# Side-chain changes in an antibody Fv against a DUF1272 protein

The site on this DUF1272 domain-containing protein from Pseudomonadota offered a binder little bulky hydrophobic surface. It combined charged and polar helical residues, a glycine-rich loop and the C-terminal tail, so recognition had to accommodate both opposing charges and exposed backbone. Structures and binding effects were computational predictions, not experimental measurements.

Target: MRTPRPIPSPAQEIPMLALRPGCECCDRDLPPDSTEARICTYECTFCADCVENKLHGICPNCGGELVKRPRRPAAMLARHPASTERIHHPERCRNAA

Starting Fv: VH: QVQLQESGPGLVAPSQSLSITCTVSGFQSPFQVDNWVRQPPGKGLEWLGMINNLELKRYNSALKSRLSISKDNSKSQVFLKMNSLHTDDTARYYCARMNLSNMDYWGQGTTLTVSS VL: DIVLTQSPASLSASVGETVTITCRASGNVNEYLAWYQQKQGKSPQLLVYYADDLQDGVPSRFSGSGSGTQYSLKINSLQPEDFGSYYCQHSYNRSWTFGGGTKLEIK

Predicted starting complex, target first:
Amino acid sequence: MRTPRPIPSPAQEIPMLALRPGCECCDRDLPPDSTEARICTYECTFCADCVENKLHGICPNCGGELVKRPRRPAAMLARHPASTERIHHPERCRNAA
Amino acid sequence: QVQLQESGPGLVAPSQSLSITCTVSGFQSPFQVDNWVRQPPGKGLEWLGMINNLELKRYNSALKSRLSISKDNSKSQVFLKMNSLHTDDTARYYCARMNLSNMDYWGQGTTLTVSS
Amino acid sequence: DIVLTQSPASLSASVGETVTITCRASGNVNEYLAWYQQKQGKSPQLLVYYADDLQDGVPSRFSGSGSGTQYSLKINSLQPEDFGSYYCQHSYNRSWTFGGGTKLEIK
């Protein structure tokens, strides 16, 4: 029997962006201080070049808008590091399902 | 299957405005990008512009001062407006749909003649 | 705007021959380039996208290649149904353009 992961509750956590490290289309690095990262409402993460030239402004997963990802200040990164979860799904950026 | 059909006025006088409607039937998706392309008689294809499902728009830079693209998703319609027509705007006008990458569904096109 | 220059503007070839059509871009289009076939009196049909990806349902005798500013469409073993006009088109950045076209006549 595995221990369950803690499940956040609204009263007990401050939700925050994961700041994922890579573009799901081309896998280029998108460090937390990058100005080139774009996200949808579910935080699928893409670089500006792919949003312009492959996705034409539409998240290939949810169909929603892609907006500039806000950057976490360096002091807050020390306390709340960016995610290391790297997601790369190039097929979704060529022809949406 | 996705089908596109253009409808327009056929004949318009110079200096007037063009309005063409593309009606789309069949499969719909949130990822669609709709394009306008024209072809003067005996000449090649010219891209006019695009609109995505969130109404982000791009235009051929040489024509953008005269173009307006819009859509009504509830009616599955895409609209092209072009102002200040010249006889050089005589062409067959196509709408085409792409699913992110490229225009793989095309209407039959509708002919516009700009003549006195 | 990036200008696409196709060559040749026209050519004639026999059934069974192999032909190559080229598309030269005035600036780098980063493989955001497609090829369309247009038969007389018909709407264009997509053949190739992203420079070398073949559209579903297109015969394997068609192939695209290239990078940067130089791209090609190759047609192996021409069939009678391959006659018509061929256009390259880039979708790089905000203003997209078509090439001037290549008319292919089958002998």

Numbering is sequential along each chain. Each mutant was compared with the baseline, the best design up to that point.

## Mutant 1

Heavy-chain Asn52→Ser + light-chain Tyr32→Ala + light-chain Tyr92→His altered CDRs H2, L1 and L3. The asparagine had hydrogen-bonded to the target's His56 backbone and touched Ile58; both tyrosines lay against target Asn53, and Tyr32 also against Lys54. Predicted affinity decreased sharply. No reliable binding geometry emerged, and the changes could not be separated.

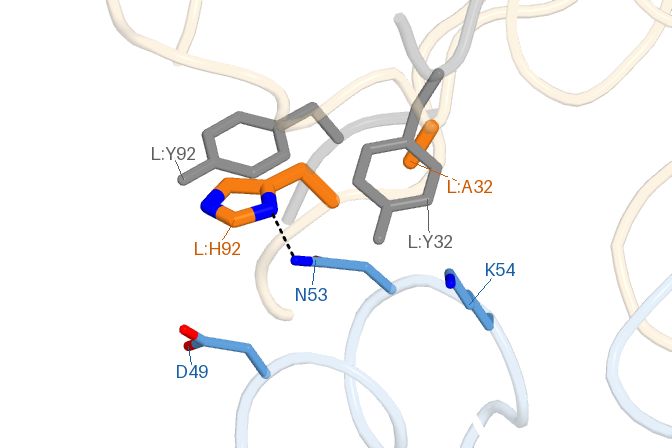
Light-chain Tyr32→Ala + Tyr92→His near target Asp49, Asn53 and Lys54, with old side chains gray, new ones orange and target residues blue. Throughout, dashed lines are the polar contacts of just the one model drawn; the text counts only contacts that most of the models share.

## Mutant 2

Heavy-chain Pro30→Leu + heavy-chain Arg58→Thr + light-chain Tyr92→Leu replaced residues contacting target Gly63, Glu52 and His56, and Asn53, respectively. The combination was computed to be strongly unfavorable. Its placement was uncertain, although threonine's inability to reproduce the arginine's salt bridge to Glu52 may have contributed.

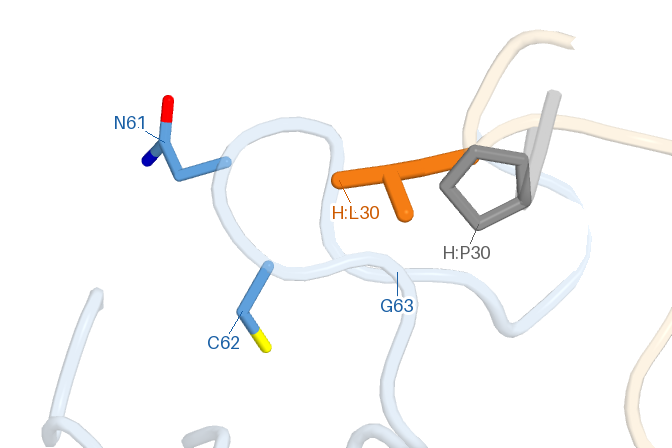
Heavy-chain Pro30→Leu beside target Asn61, Cys62 and Gly63.

## Mutant 3

Light-chain Asp53→Pro + Tyr92→Glu replaced a CDR-L2 salt bridge partner of target Arg94 and the ring beside target Asn53. This mutant was expected to reduce affinity greatly. It could not be positioned reliably; either lost interaction, or proline's backbone constraint, could have been responsible.

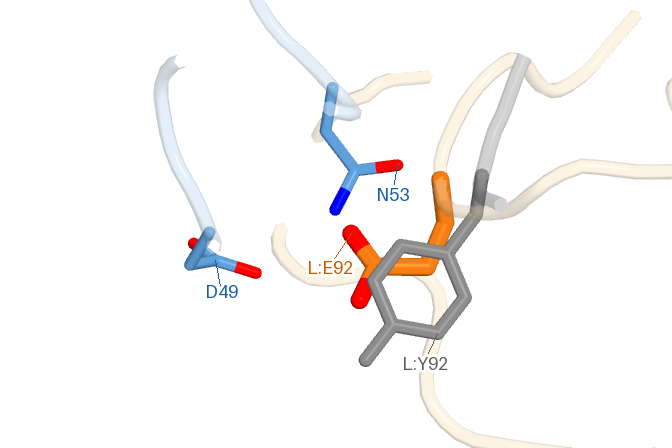
Light-chain Tyr92→Glu, superimposed on the baseline pose, near target Asp49 and Asn53.

## Mutant 4

Heavy-chain Pro30→Ile + heavy-chain Phe31→Arg + light-chain Asn93→Gly altered CDRs H1 and L3. The proline had touched target Gly63, and the phenylalanine Pro60, Asn61, Gly63 and Ala96; the asparagine had hydrogen-bonded to target Asn53 through both backbone and side chain. Predicted affinity increased, and this became the baseline.

The isoleucine reached target Cys62 as well as Gly63, while the glycine kept the backbone bond. The arginine contacted target Pro60 and bonded to the Arg92 backbone, despite the nearby like charge. These additions may have outweighed losses that included heavy-chain Arg58's salt bridge, but no change could be credited alone.

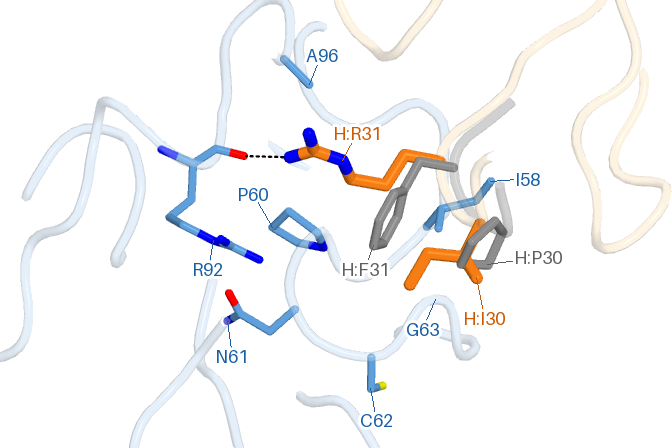
Heavy-chain Phe31→Arg + Pro30→Ile near target Pro60, Cys62, Gly63 and Arg92.

## Mutant 5

Heavy-chain Leu54→Val + Leu100→Asn replaced a CDR-H2 leucine against target Gly64 and Glu65 and a CDR-H3 leucine that touched target Leu55 and bonded to His56 through its backbone. The pair was computed to be favorable and was carried forward.

The valine retained Glu65, whereas the asparagine only grazed target Asn95. Heavy-chain Arg31 gained contact with target Ile58, and heavy-chain Asn53 bonded to the Gly63 backbone. A better fit against the glycine-rich loop may have compensated for bonds lost at the tail.

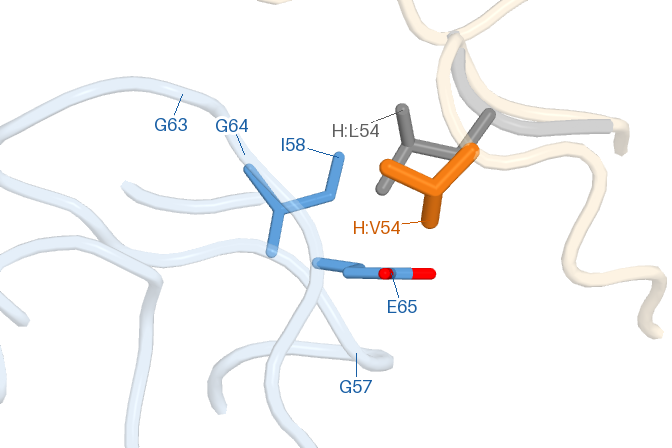
Heavy-chain Leu54→Val beside target Gly63, Gly64 and Glu65.

## Mutant 6

Heavy-chain Arg31→Tyr + Asn53→Arg + Met98→Ala spanned the heavy-chain CDRs. The original residues had, respectively, touched target Ile58 and Gly63, bonded to the Gly63 backbone, and brushed Ala97. Predicted affinity decreased. The tyrosine bonded to the target's Pro60 backbone and touched Ala96, the new arginine preserved the Gly63 bond, and the alanine made no persistent contact. These contacts did not clearly explain the decline.

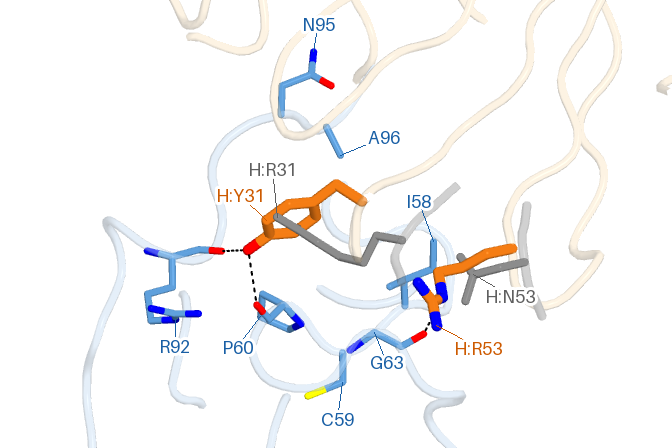
Heavy-chain Arg31→Tyr + Asn53→Arg near target Pro60, Gly63 and Ala96.

## Mutant 7

Heavy-chain Asn52→Thr changed only the CDR-H2 residue that bonded to the target's His56 backbone and touched Ile58. A large decrease in affinity was predicted. Threonine kept the Ile58 contact but lost the bond, suggesting that a shorter hydroxyl-bearing side chain could not match the amide's reach and geometry.

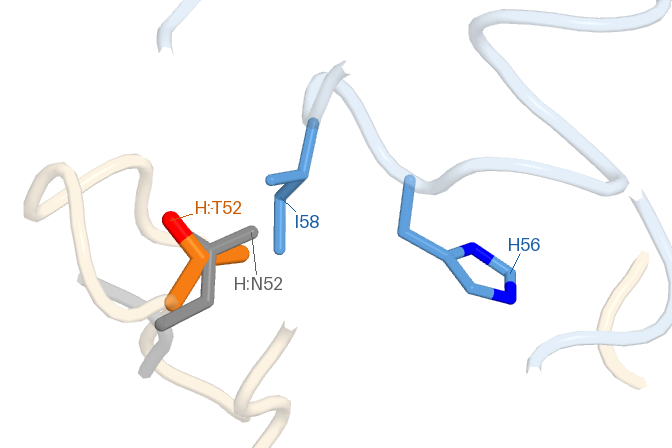
Heavy-chain Asn52→Thr beside target His56 and Ile58.

## Mutant 8

Heavy-chain Arg31→Tyr + heavy-chain Val33→Ile + light-chain Ser91→Asp replaced residues contacting target Ile58 and Gly63, Ala97, and His56, respectively. The set was expected to reduce affinity. The tyrosine bonded to the target's Leu55 backbone and touched Ile58 and Ala96, the isoleucine skimmed His56, and the aspartate retained serine's backbone bond to His56. As in mutant 6, replacing the flexible arginine with a ring was a possible, unisolated cause.

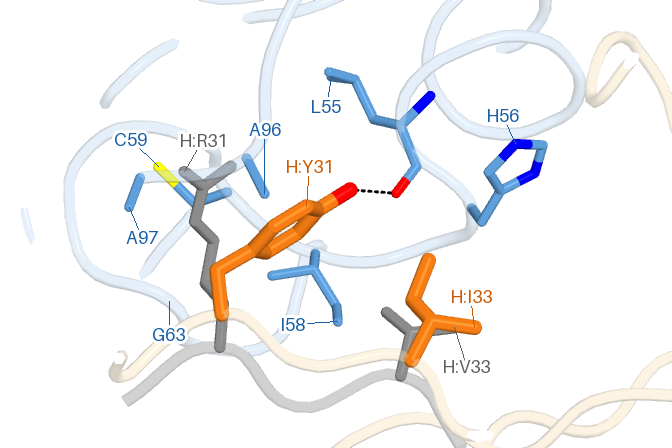
Heavy-chain Arg31→Tyr + Val33→Ile near target Leu55, His56, Ile58 and Ala96.

## Mutant 9

Heavy-chain Leu56→Lys replaced a CDR-H2 residue in only marginal contact with target His56 and Gly57. The change was expected to enhance affinity and entered the baseline. Lysine formed a salt bridge with target Glu52, probably making better use of a position within reach of that acid. Heavy-chain Arg31 also gained a bond to the target's Ala97 backbone, and heavy-chain Met50 met His56.

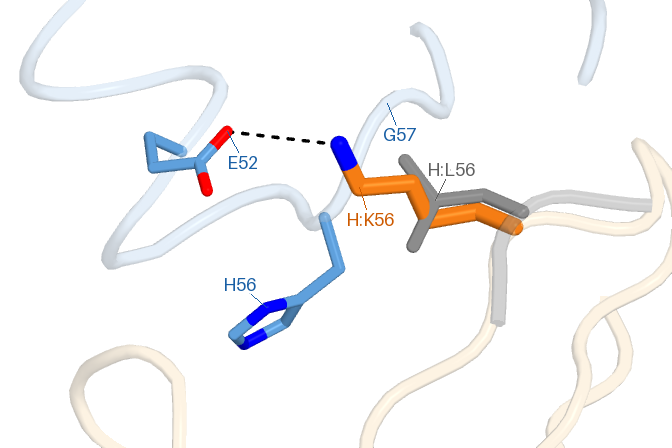
Heavy-chain Leu56→Lys with target Glu52, His56 and Gly57.

## Mutant 10

Heavy-chain Asn52→Ala + Asn99→Thr + Ser101→Gly replaced the amide bonded to target His56 and CDR-H3 residues lightly touching the tail. The mutant was computed to be highly unfavorable. The pose moved, alanine retained only target Ile58, and the CDR-H3 replacements remained peripheral. Heavy-chain Arg31 lost its hold on target Pro60, Gly63 and Ala97. Given mutant 7, the missing amide plausibly contributed.

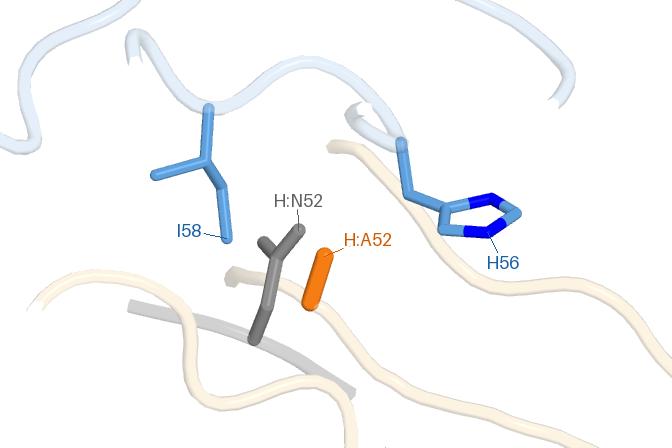
Heavy-chain Asn52→Ala beside target His56 and Ile58.

## Mutant 11

Light-chain Ser91→Thr + Trp96→Phe altered CDR-L3 around target His56, which the serine bound through its backbone and the tryptophan lay against. Predicted affinity decreased. Both interactions survived, but heavy-chain Met50 lost His56 and heavy-chain Arg31 lost Gly63 and its Ala97 bond. The added branch or smaller ring may have disturbed the fit indirectly.

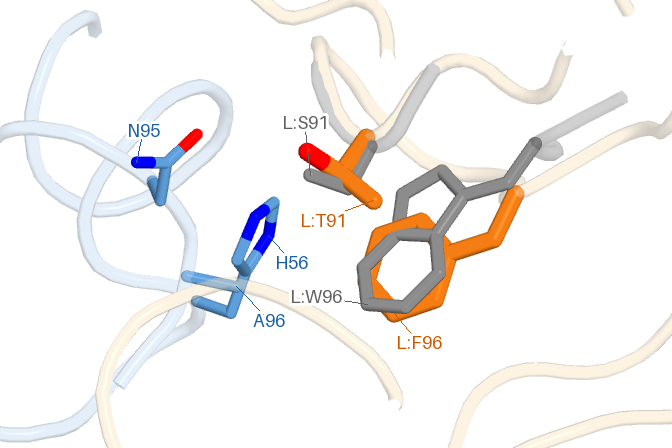
Light-chain Ser91→Thr + Trp96→Phe near target His56, Asn95 and Ala96.

## Mutant 12

Heavy-chain Arg31→Met + Val54→His replaced the arginine spanning target Ile58, Pro60, Gly63 and Ala97 and the valine against Gly64 and Glu65. The pair was expected to reduce affinity substantially. In a shifted pose, methionine touched only target Leu55, while histidine bonded to the Gly63 and Glu65 backbones. Those bonds apparently did not offset losses that included the arginine's link between loop and tail.

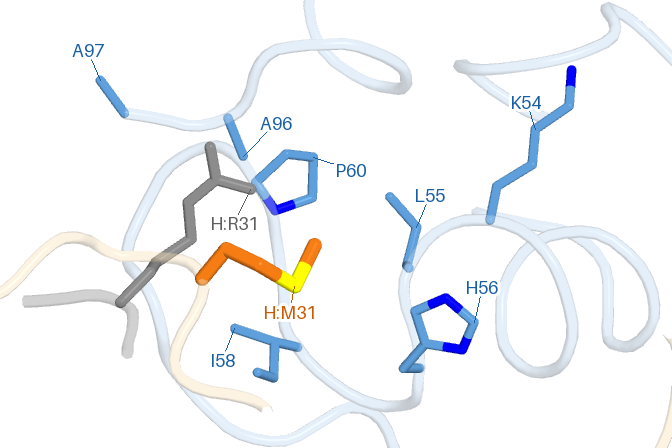
Heavy-chain Arg31→Met near target Leu55, Ile58, Pro60 and Ala97.

## Mutant 13

Light-chain Tyr32→Phe removed the hydroxyl from a CDR-L1 residue that touched target Lys54, Cys93 and Arg94 and bonded to the Cys93 backbone. Predicted affinity decreased steeply. Phenylalanine contacted only target Asn53 and Lys54, and light-chain Ser91 lost its His56 bond. The hydroxyl probably helped secure the tail.

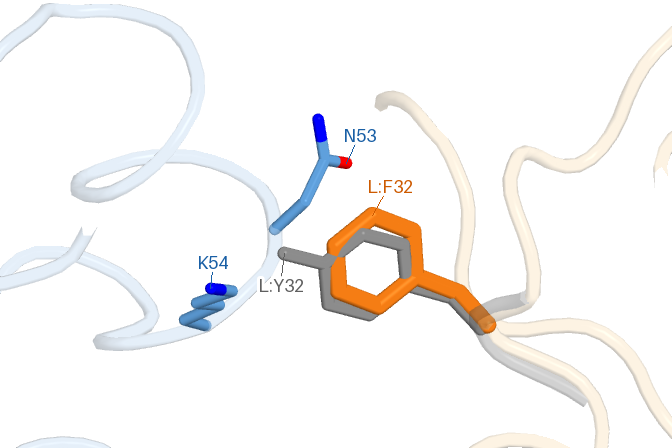
Light-chain Tyr32→Phe beside target Asn53 and Lys54, with the baseline binder superimposed on the mutant's pose.

## Mutant 14

Heavy-chain Arg58→Tyr replaced the CDR-H2 residue that hydrogen-bonded to target His56 and engaged Glu52 through a salt bridge and a backbone bond. It was computed to be very unfavorable. No dependable pose resulted. Like threonine in mutant 2, tyrosine lacked the charge and multiple donors that this position appeared to need.

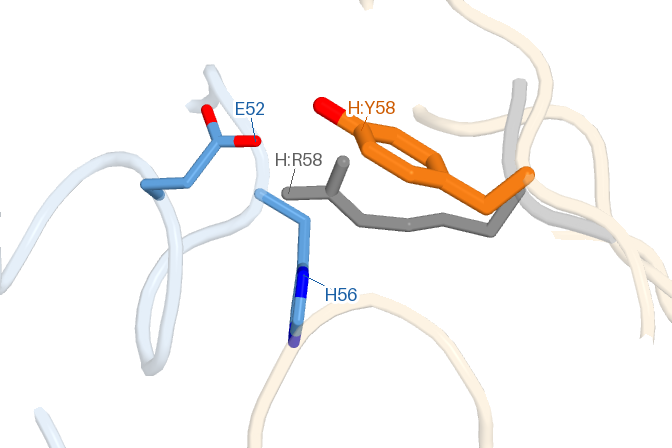
Heavy-chain Arg58→Tyr, superimposed on the baseline pose, near target Glu52 and His56.

## Mutant 15

Heavy-chain Val33→Ile enlarged a CDR-H1 residue resting against target Ala96. Predicted affinity was essentially unchanged, and valine was retained. Isoleucine also reached target Ala97, suggesting room for the extra carbon but little benefit from it.

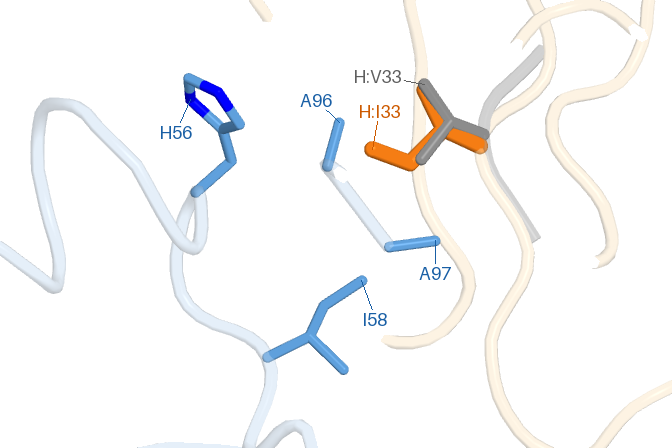
Heavy-chain Val33→Ile near target His56, Ile58, Ala96 and Ala97.

## Mutant 16

Heavy-chain Gln32→Tyr replaced a CDR-H1 residue that only brushed target Ile58 and Ala97. The change was expected to reduce affinity markedly. Tyrosine remained marginal to Ile58, and neighboring heavy-chain Arg31 lost target Gly63. The contacts did not explain so large an effect; altered loop shape was one possibility.

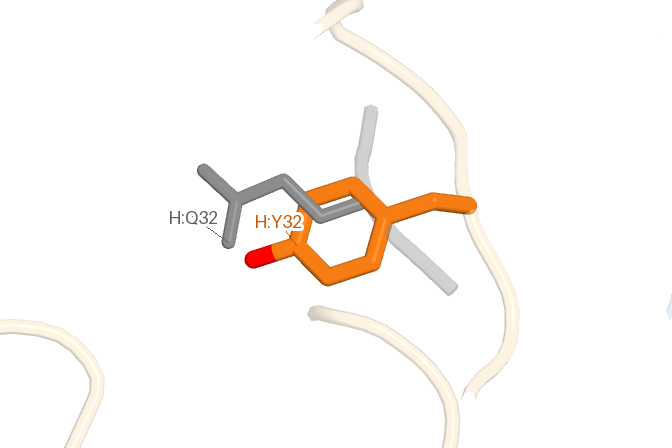
Heavy-chain Gln32→Tyr, with no target residue close enough to be drawn.

## The resulting design

Mutant 9 was the best overall, with a confidently modelled interface and far higher predicted affinity than the start. It carried heavy-chain Pro30→Ile + Phe31→Arg + Leu54→Val + Leu56→Lys + Leu100→Asn and light-chain Asn93→Gly.

Final Fv: VH: QVQLQESGPGLVAPSQSLSITCTVSGFQSIRQVDNWVRQPPGKGLEWLGMINNVEKKRYNSALKSRLSISKDNSKSQVFLKMNSLHTDDTARYYCARMNNSNMDYWGQGTTLTVSS VL: DIVLTQSPASLSASVGETVTITCRASGNVNEYLAWYQQKQGKSPQLLVYYADDLQDGVPSRFSGSGSGTQYSLKINSLQPEDFGSYYCQHSYGRSWTFGGGTKLEIK

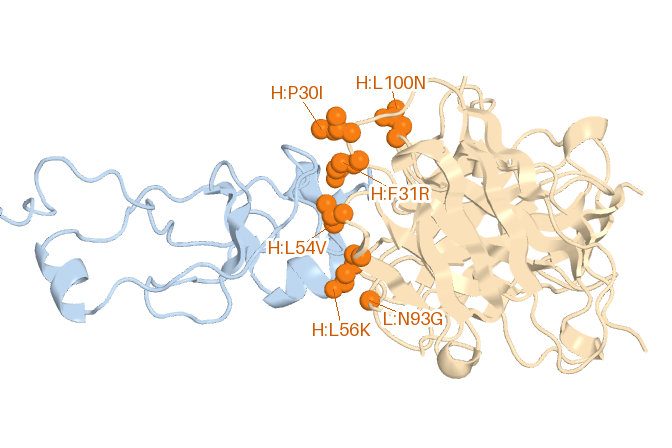
The final complex, with the target pale blue, the binder pale orange and side chains differing from the start as orange spheres.

## What the predictions favored

The predictions favored positive charge around target Glu52, supplied by heavy-chain Lys56 and Arg58 alongside light-chain Arg94. They also favored specific donors to exposed target backbone: the heavy-chain Asn52 amide for His56 and the light-chain Tyr32 hydroxyl for Cys93. Even modest changes at these donor positions were costly.

Less directly, they supported a long, flexible arginine at heavy-chain position 31, with aliphatic residues at heavy-chain positions 30, 33 and 54. Light-chain Ser91 and Trp96 at target His56, light-chain Tyr92 at target Asn53, and light-chain Asp53 opposite target Arg94 appeared worth keeping, although none was changed alone.

The predictions argued against shortening heavy-chain Asn52, removing the light-chain Tyr32 hydroxyl, neutralizing heavy-chain Arg58 or placing tyrosine at heavy-chain position 32. Additional nonpolar contact alone did not ensure higher predicted affinity.